The site on this Alteromonas DUF4488 domain-containing protein mixes exposed hydrophobic side chains with charges of both signs. A binder has to cover the greasy surface while leaving the nearby charged groups either a partner or access to water. All structures and binding effects here are computed estimates, still awaiting experimental confirmation.

Target sequence: MKRAFLTVITVSLILSSNYTIAKTLKSTEYEFIGHWSFSKAETIESFENSEMNEEEVHKFSKILKNQEIVISDGLYSVYPSRGNPIRTHFSLITPPDDEGCFVLQFEDTRIPLDIQQNTFCIREGKLLLPALKGAEEVYNRKL

Starting 63-residue minibinder: MTDEEFLDMVLELYKKGEVNLEQLLDLVFDYFDKNPDVDYAVIIALKRIMVKVEKRDKEEAKQ

Predicted structure:
Amino acid sequence: MKRAFLTVITVSLILSSNYTIAKTLKSTEYEFIGHWSFSKAETIESFENSEMNEEEVHKFSKILKNQEIVISDGLYSVYPSRGNPIRTHFSLITPPDDEGCFVLQFEDTRIPLDIQQNTFCIREGKLLLPALKGAEEVYNRKL
Amino acid sequence: MTDEEFLDMVLELYKKGEVNLEQLLDLVFDYFDKNPDVDYAVIIALKRIMVKVEKRDKEEAKQ
Repeated sequence: MKRAFLTVITVSLILSSNYTIAKTLKSTEYEFIGHWSFSKAETIESFENSEMNEEEVHKFSKILKNQEIVISDGLYSVYPSRGNPIRTHFSLITPPDDEGCFVLQFEDTRIPLDIQQNTFCIREGKLLLPALKGAEEVYNRKL
Repeated sequence: MTDEEFLDMVLELYKKGEVNLEQLLDLVFDYFDKNPDVDYAVIIALKRIMVKVEKRDKEEAKQ
């Protein structure tokens, strides 16, 4: 009944020790948890590569705001360059899929809940917020 | 008109289905041109409404 306890252990432990993802899991339960800094240049590049025309790129670029986003367990905090932080509670509706996309439900009581359910993605270590016409607002992890 | 009153007007148009994306963009950009210091919470909400209106317009176009 207590079979091969020893031989199995050697190989399995090597695979487990090479699972450096365990360190990552230990520090962050979900990759979207963390401090994210707005990238204006990458966002404008996304706009230029989208279905937006030149006028639309110009107009949407003018309303971009330098901001930082801190995502913690159940709390989405926006830090604008000026003014007070905006903190909104959220629930995770859909965990990250194979393409790194997930769905958050925000819980601001002033606004209808159906416009507060949003899809976000993590791709190549970047947080991507949906914009219009196939574009995305790009955020980089702040160290 | 306050930023919150503008948002409430946009929300009513959205709920009634009385605005498409092009109309909403015209309203929002005109408001931003006249109001340079819009409340960030209102901006966040307006961006989310724009995404929802675009999605609805695309769904209706597929009928």

The binder's first helix lies against target Pro112 and Ile115, its second against target Phe60, Ile63 and Leu132, and its third runs from target Pro80 to Lys133. Each step mutates the baseline, meaning the best binder so far.

The first step, p.Glu4Leu/p.Tyr40Ile/p.Lys47Arg, is predicted to bind the target more loosely and is dropped. In helix 3, binder Tyr40 covers target Lys65, Pro80 and Ile86, whereas the smaller isoleucine keeps only Ile86. Binder Arg47 preserves the salt bridge to target Glu137, and Leu4 finds no steady partner.

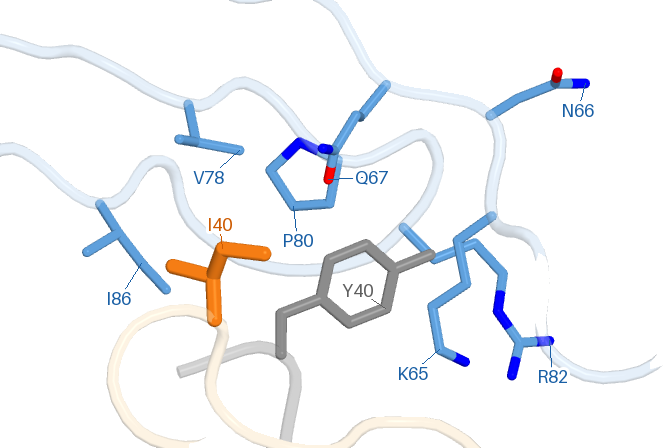
p.Tyr40Ile near target Lys65, Pro80 and Ile86, with the old side chain gray, the new one orange and target residues blue. Here and below, any dashes link polar atoms that lie close in one sampled model; the text counts only contacts that most of the models share.

Once p.Lys15Arg/p.Pro36Ser/p.Lys47Asn is introduced, predicted binding is weaker, so the baseline stays. Binder Asn47, short and neutral, gives up the salt bridge to target Glu137, while the other mutated positions hardly engage the target. Binder Tyr14 also loses its hydrogen bond to target Asp114, leaving the cause uncertain.

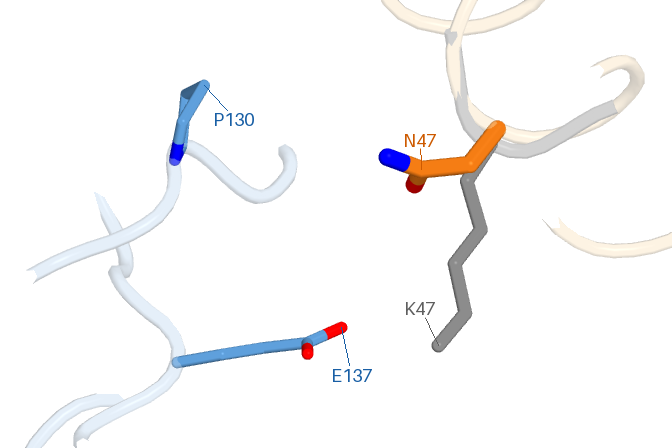
p.Lys47Asn beside target Pro130 and Glu137.

The p.Leu11Ile/p.Phe32His variant is the stronger predicted binder and becomes the baseline. Binder position 11 still rests on target Pro112, and position 32 on target Ile63. Histidine offers a more polar ring than phenylalanine, but the unchanged contacts do not explain the gain.

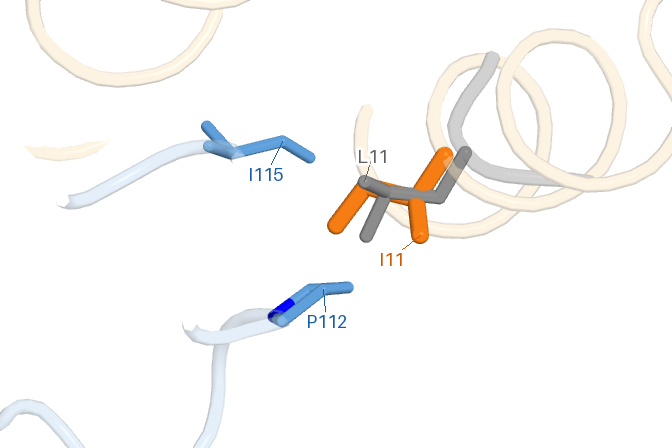
p.Leu11Ile beside target Pro112 and Ile115.

For p.Pro36Tyr/p.Arg48Tyr/p.Lys52Val, the prediction is looser binding, and the variant is set aside. Binder Arg48 lies against target Phe106 and hydrogen-bonds to Asn118; tyrosine merely touches the latter. Binder Val52 stays on target Ile115 but lacks lysine's amine for bonding to the backbone of target Asp114 and Gln117. Binder Tyr36 adds no lasting contact.

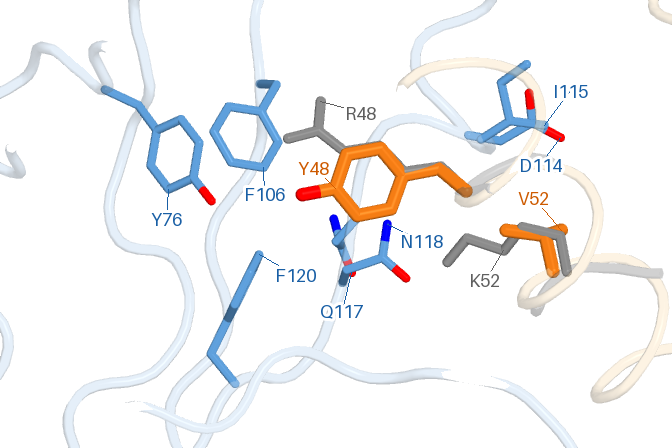
p.Arg48Tyr/p.Lys52Val among target Phe106, Ile115, Gln117 and Asn118.

With p.Phe29Leu/p.Glu54Pro in place, the binder is expected to hold more weakly, and neither mutation is kept. Binder Leu29 loses the ring's hydrophobic contacts with target Phe60 and Ile63, touching Lys59 and Lys62 instead. Binder Pro54, a poor helix residue, gives up target Leu132 and the hydrogen bond to the Lys133 backbone.

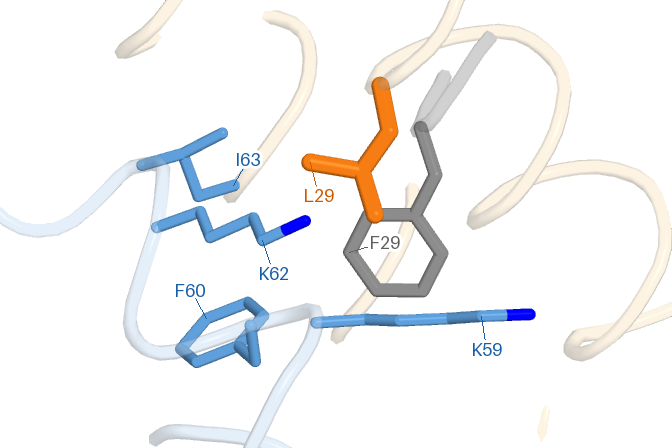
p.Phe29Leu near target Lys59, Phe60, Lys62 and Ile63.

The p.Tyr40Lys/p.Ile43Gln/p.Ala45Ile variant is a far weaker binder in the model and is discarded. No reliable bound arrangement emerges. Binder positions 43 and 45 only graze the target beforehand, while lysine at 40 would replace a well-seated ring with positive charge near target Lys65, a possible but unproven cause.

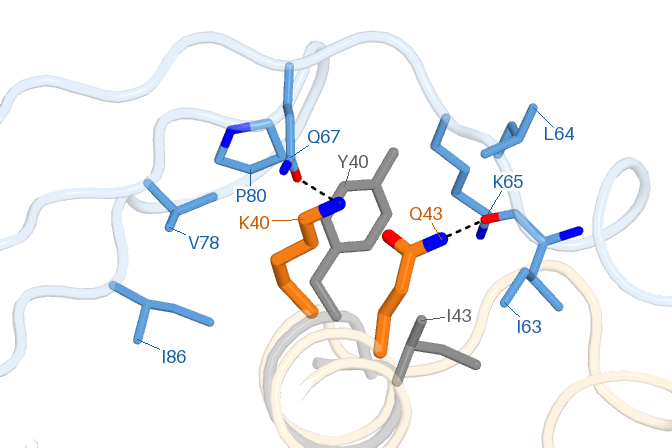
p.Tyr40Lys/p.Ile43Gln near target Ile63, Lys65 and Pro80.

Next, p.Leu21Phe/p.His32Phe/p.Ile44Val is predicted to bind much more loosely, leaving the baseline unchanged. Binder Phe21 keeps target Leu132 and adds Lys133, and binder Phe32 still meets target Ile63. Binder Val44, one carbon shorter than isoleucine, no longer reaches target Val78, which suggests a close fit there.

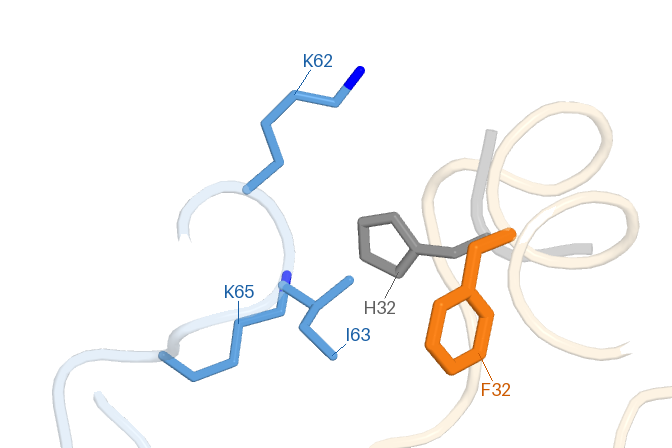
p.His32Phe beside target Lys62, Ile63 and Lys65.

Once p.Tyr40Pro/p.Val53Ala is made, computed binding is about as before, and the baseline stands. Binder Pro40 keeps target Pro80 but loses Lys65 and tyrosine's hydrogen bond to Ser81; position 53 stays out of contact. A new hydrogen bond from binder Lys47 to the backbone of target Ile63 may compensate. A large ring at 40 appears dispensable.

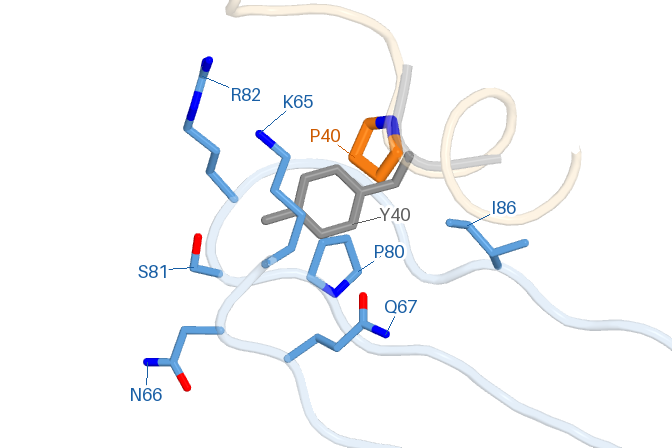
p.Tyr40Pro near target Lys65, Pro80 and Ser81.

The p.Val38Leu/p.Glu54Ile variant is by far the weaker predicted binder and is rejected. The binder's loop position 38 has no steady partner either way. Binder Ile54 touches target Ala131 in place of Leu132 and cannot reproduce glutamate's hydrogen bond to the Lys133 backbone. Binder Met50 also leaves target Leu132, so the disturbance seems to spread.

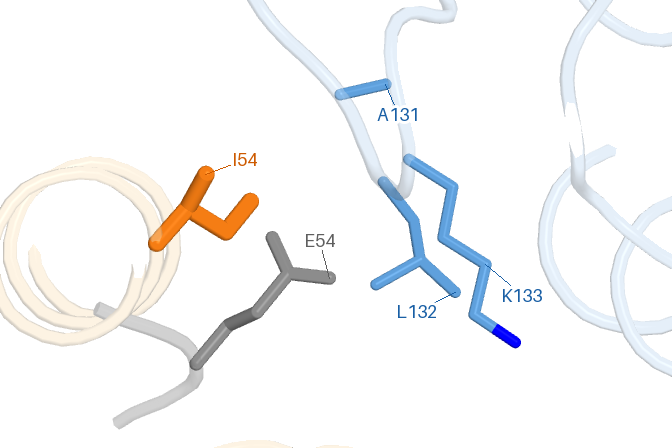
p.Glu54Ile beside target Ala131, Leu132 and Lys133.

For p.Pro36Ala/p.Arg48His/p.Glu54Leu, modelled binding is much looser, and nothing carries forward. The binder cannot be placed with confidence. Its Pro36 only brushes target Lys65, so the likelier liabilities are shortening Arg48, which reaches target Phe106 and Asn118, and removing the carboxylate at 54.

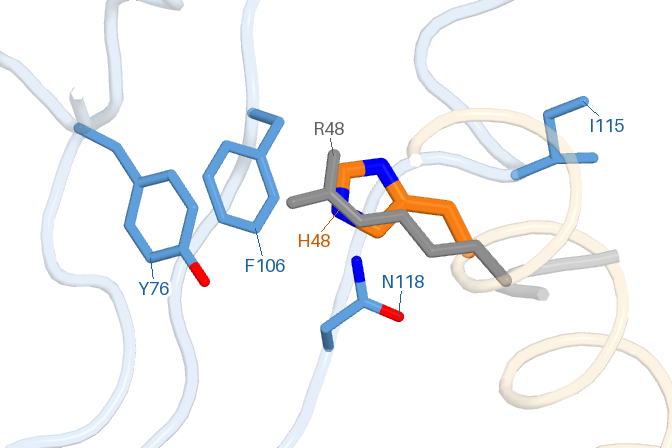
p.Arg48His near target Tyr76, Phe106 and Asn118.

With p.His32Asn/p.Ala41Ser, predicted binding weakens and the baseline holds. Binder Asn32 still touches target Ile63, and binder Ser41 keeps target Ile86 while adding hydrogen bonds to Arg110. Binder Leu25 slips off target Leu132, but the contacts give no clear explanation. Extra hydrogen bonds need not pay, since they replace bonds to water.

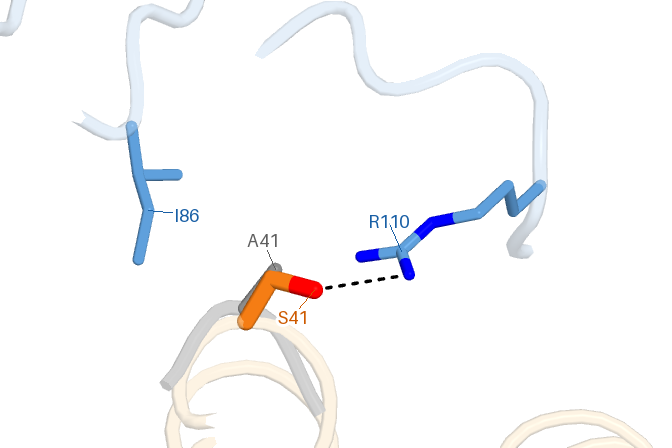
p.Ala41Ser beside target Ile86 and Arg110.

The p.Ala45Arg/p.Glu54Asp variant is predicted to be neither stronger nor weaker and is not retained. Binder Asp54 preserves both the target Leu132 contact and the Lys133 backbone bond, suggesting that either acid suits this position. Binder Arg45 gains a salt bridge to target Asp108, perhaps offset as binder Arg48 and Lys52 let go of target Asn118 and Gln117, respectively.

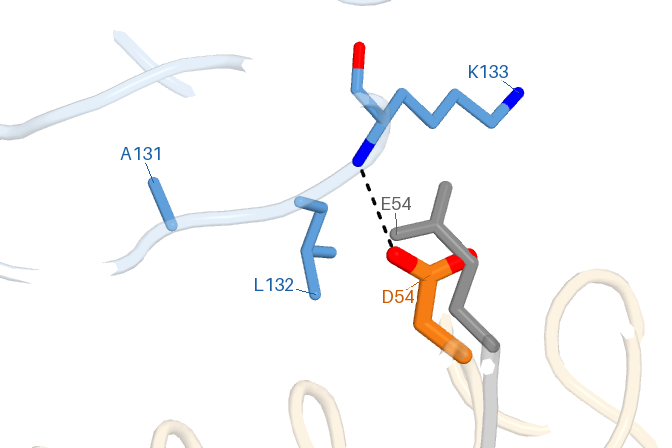
p.Glu54Asp beside target Ala131, Leu132 and Lys133.

For p.Leu25Lys/p.Tyr40His, the prediction is tighter binding, making it the new baseline. Binder Lys25 keeps leucine's contacts with target Phe60 and Leu132 and adds a salt bridge to Glu56, despite nearing the like-charged Lys133. A hydrocarbon stem with a charged tip plausibly suits this mixed surface. Binder His40 covers target Lys65, Pro80 and Ile86 and hydrogen-bonds to Gln67 instead of Ser81. Either mutation could account for the gain.

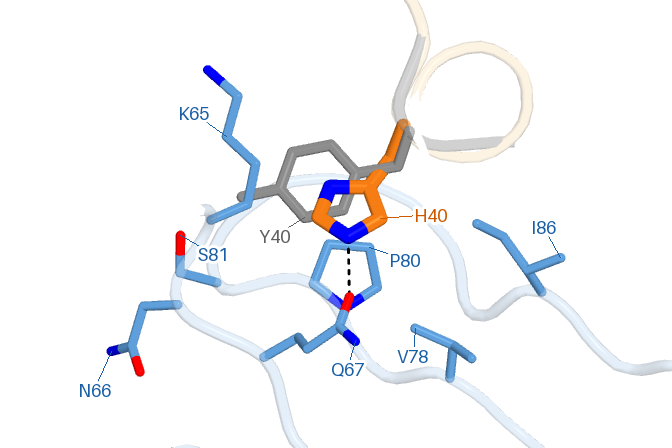
p.Tyr40His among target Lys65, Gln67, Pro80 and Ile86.

Once p.Ile43His/p.Ala45Lys/p.Ile49Thr is introduced, the binder is expected to bind more tightly, and all three mutations join the baseline. Binder positions 43 and 45 go from glancing contact to engagement: His43 lies against target Lys65, and Lys45 pairs with target Asp108, though close to Arg110. Binder Thr49 keeps target Ile115, and binder Glu4 now bridges to target Arg110. The benefit belongs to the set, as no mutation is tested alone.

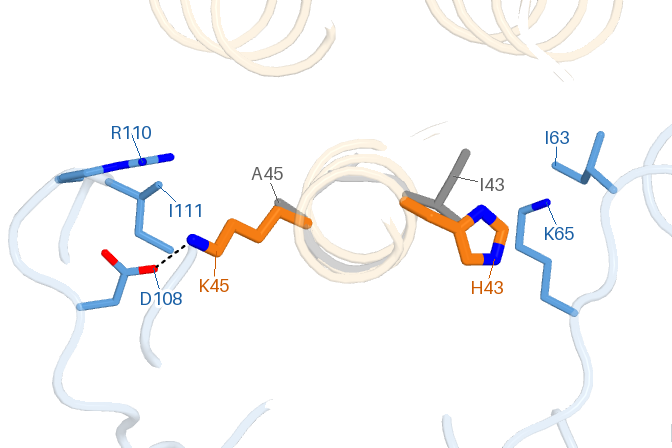
p.Ala45Lys/p.Ile43His near target Lys65, Asp108 and Arg110.

The p.Lys15Pro/p.Lys25Tyr/p.Phe29His variant is the weaker predicted binder and is dropped. Binder Pro15 leaves target Pro112 and may strain helix 1. Binder Tyr25 keeps target Phe60 but loses Leu132 and the Glu56 salt bridge. Binder His29, like leucine earlier, abandons target Phe60 and Ile63, suggesting that this patch needs a large nonpolar ring.

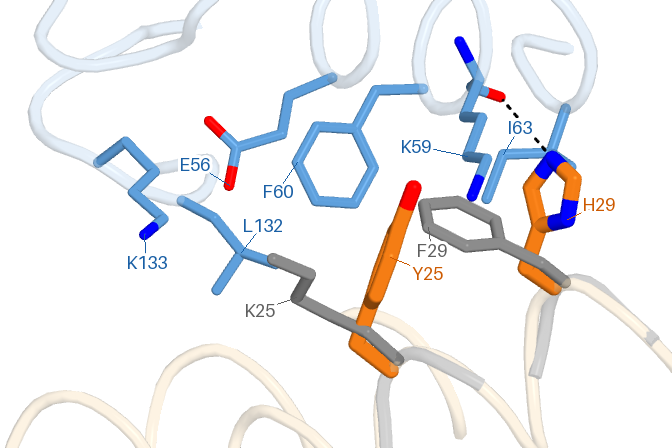
p.Lys25Tyr/p.Phe29His near target Glu56, Phe60, Ile63 and Leu132.

With p.Asp37Ser/p.Lys47Asn, modelled binding roughly matches the baseline, which is kept. Binder position 37 loses its salt bridge to target Arg82, and position 47 its bridge to target Glu137, while binder Glu22 gains one to target Lys133. The lost pairs seem replaceable, so binder Asn47 may not explain the second step's decline.

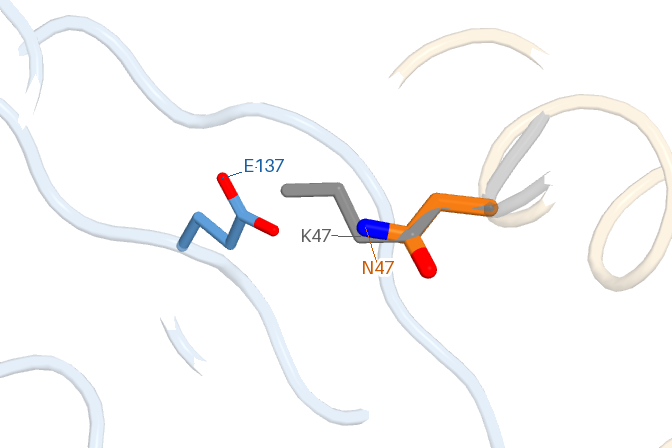
p.Lys47Asn beside target Glu137.

Once p.Ile11Leu/p.Asp33Lys/p.Ile44Ala is made, predicted binding is far looser, and the variant is discarded. The binder shifts on the target. Its position 11 loses target Ile111 and Pro112, charge reversal at 33 removes the salt bridge to target Lys62, and Ala44, like valine before it, misses target Val78. Any of these losses could be a cause or a consequence of the shift.

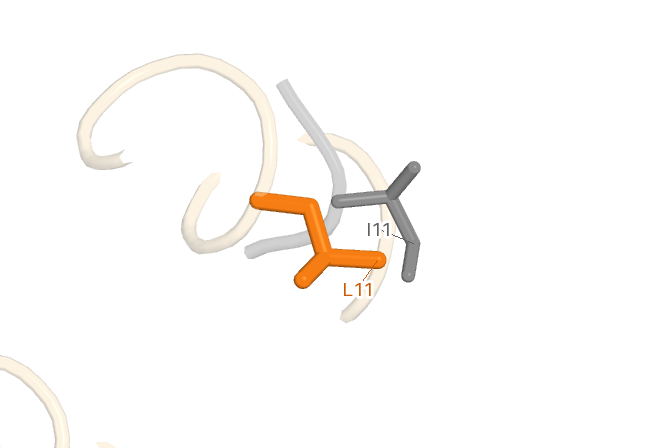
p.Ile11Leu with the old binder laid onto the new pose and no target residue close enough to draw.

The p.Glu4Asp/p.Glu54Val variant is predicted to be the weaker binder, so the baseline remains. Binder Asp4 keeps the salt bridge to target Arg110. Binder Val54 only grazes target Leu132 and loses the Lys133 backbone bond, while binder Met50 again leaves target Leu132. Position 54 is therefore the likelier cause.

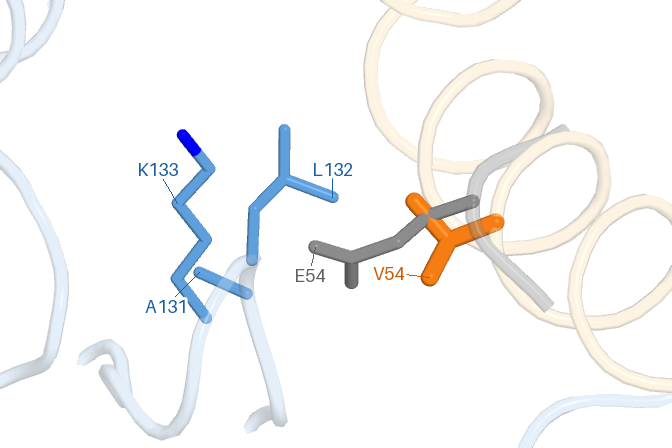
p.Glu54Val beside target Ala131, Leu132 and Lys133.

The best design overall carries p.Leu11Ile/p.Leu25Lys/p.Phe32His/p.Tyr40His/p.Ile43His/p.Ala45Lys/p.Ile49Thr. It is predicted to bind far better than the starting binder, with a confidently modelled interface.

Final sequence: MTDEEFLDMVIELYKKGEVNLEQLKDLVFDYHDKNPDVDHAVHIKLKRTMVKVEKRDKEEAKQ

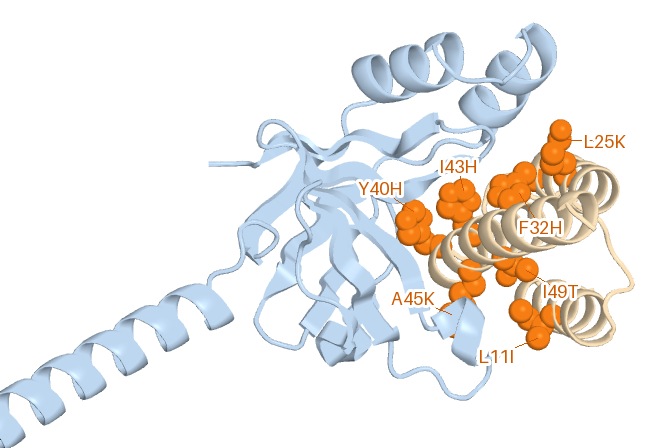
The final complex, with the target pale blue, the binder pale orange and side chains that differ from the start as orange spheres.

The predictions favor close hydrophobic cover with polar groups placed beside it, although every step combines mutations and single-position preferences remain inferences. The main anchors appear to be binder Phe29 over target Phe60 and Ile63, a full-length Ile44 against target Val78, Arg48 reaching target Phe106 and Asn118, and an acid at 54 bonding to the backbone of target Lys133.

Around these, the favored binder has Ile11 on target Pro112, and histidines at 32, 40 and 43 along the surface formed by target Ile63, Lys65 and Gln67. Its lysines at 25, 45 and 52 reach target Glu56, Asp108 and the Gln117 backbone, respectively. The salt bridges from binder positions 37 and 47 look more negotiable. The predictions argue against shrinking binder position 44, replacing its Phe29 or Arg48, and above all putting a nonpolar residue at 54, a feature only of variants with weaker predicted binding.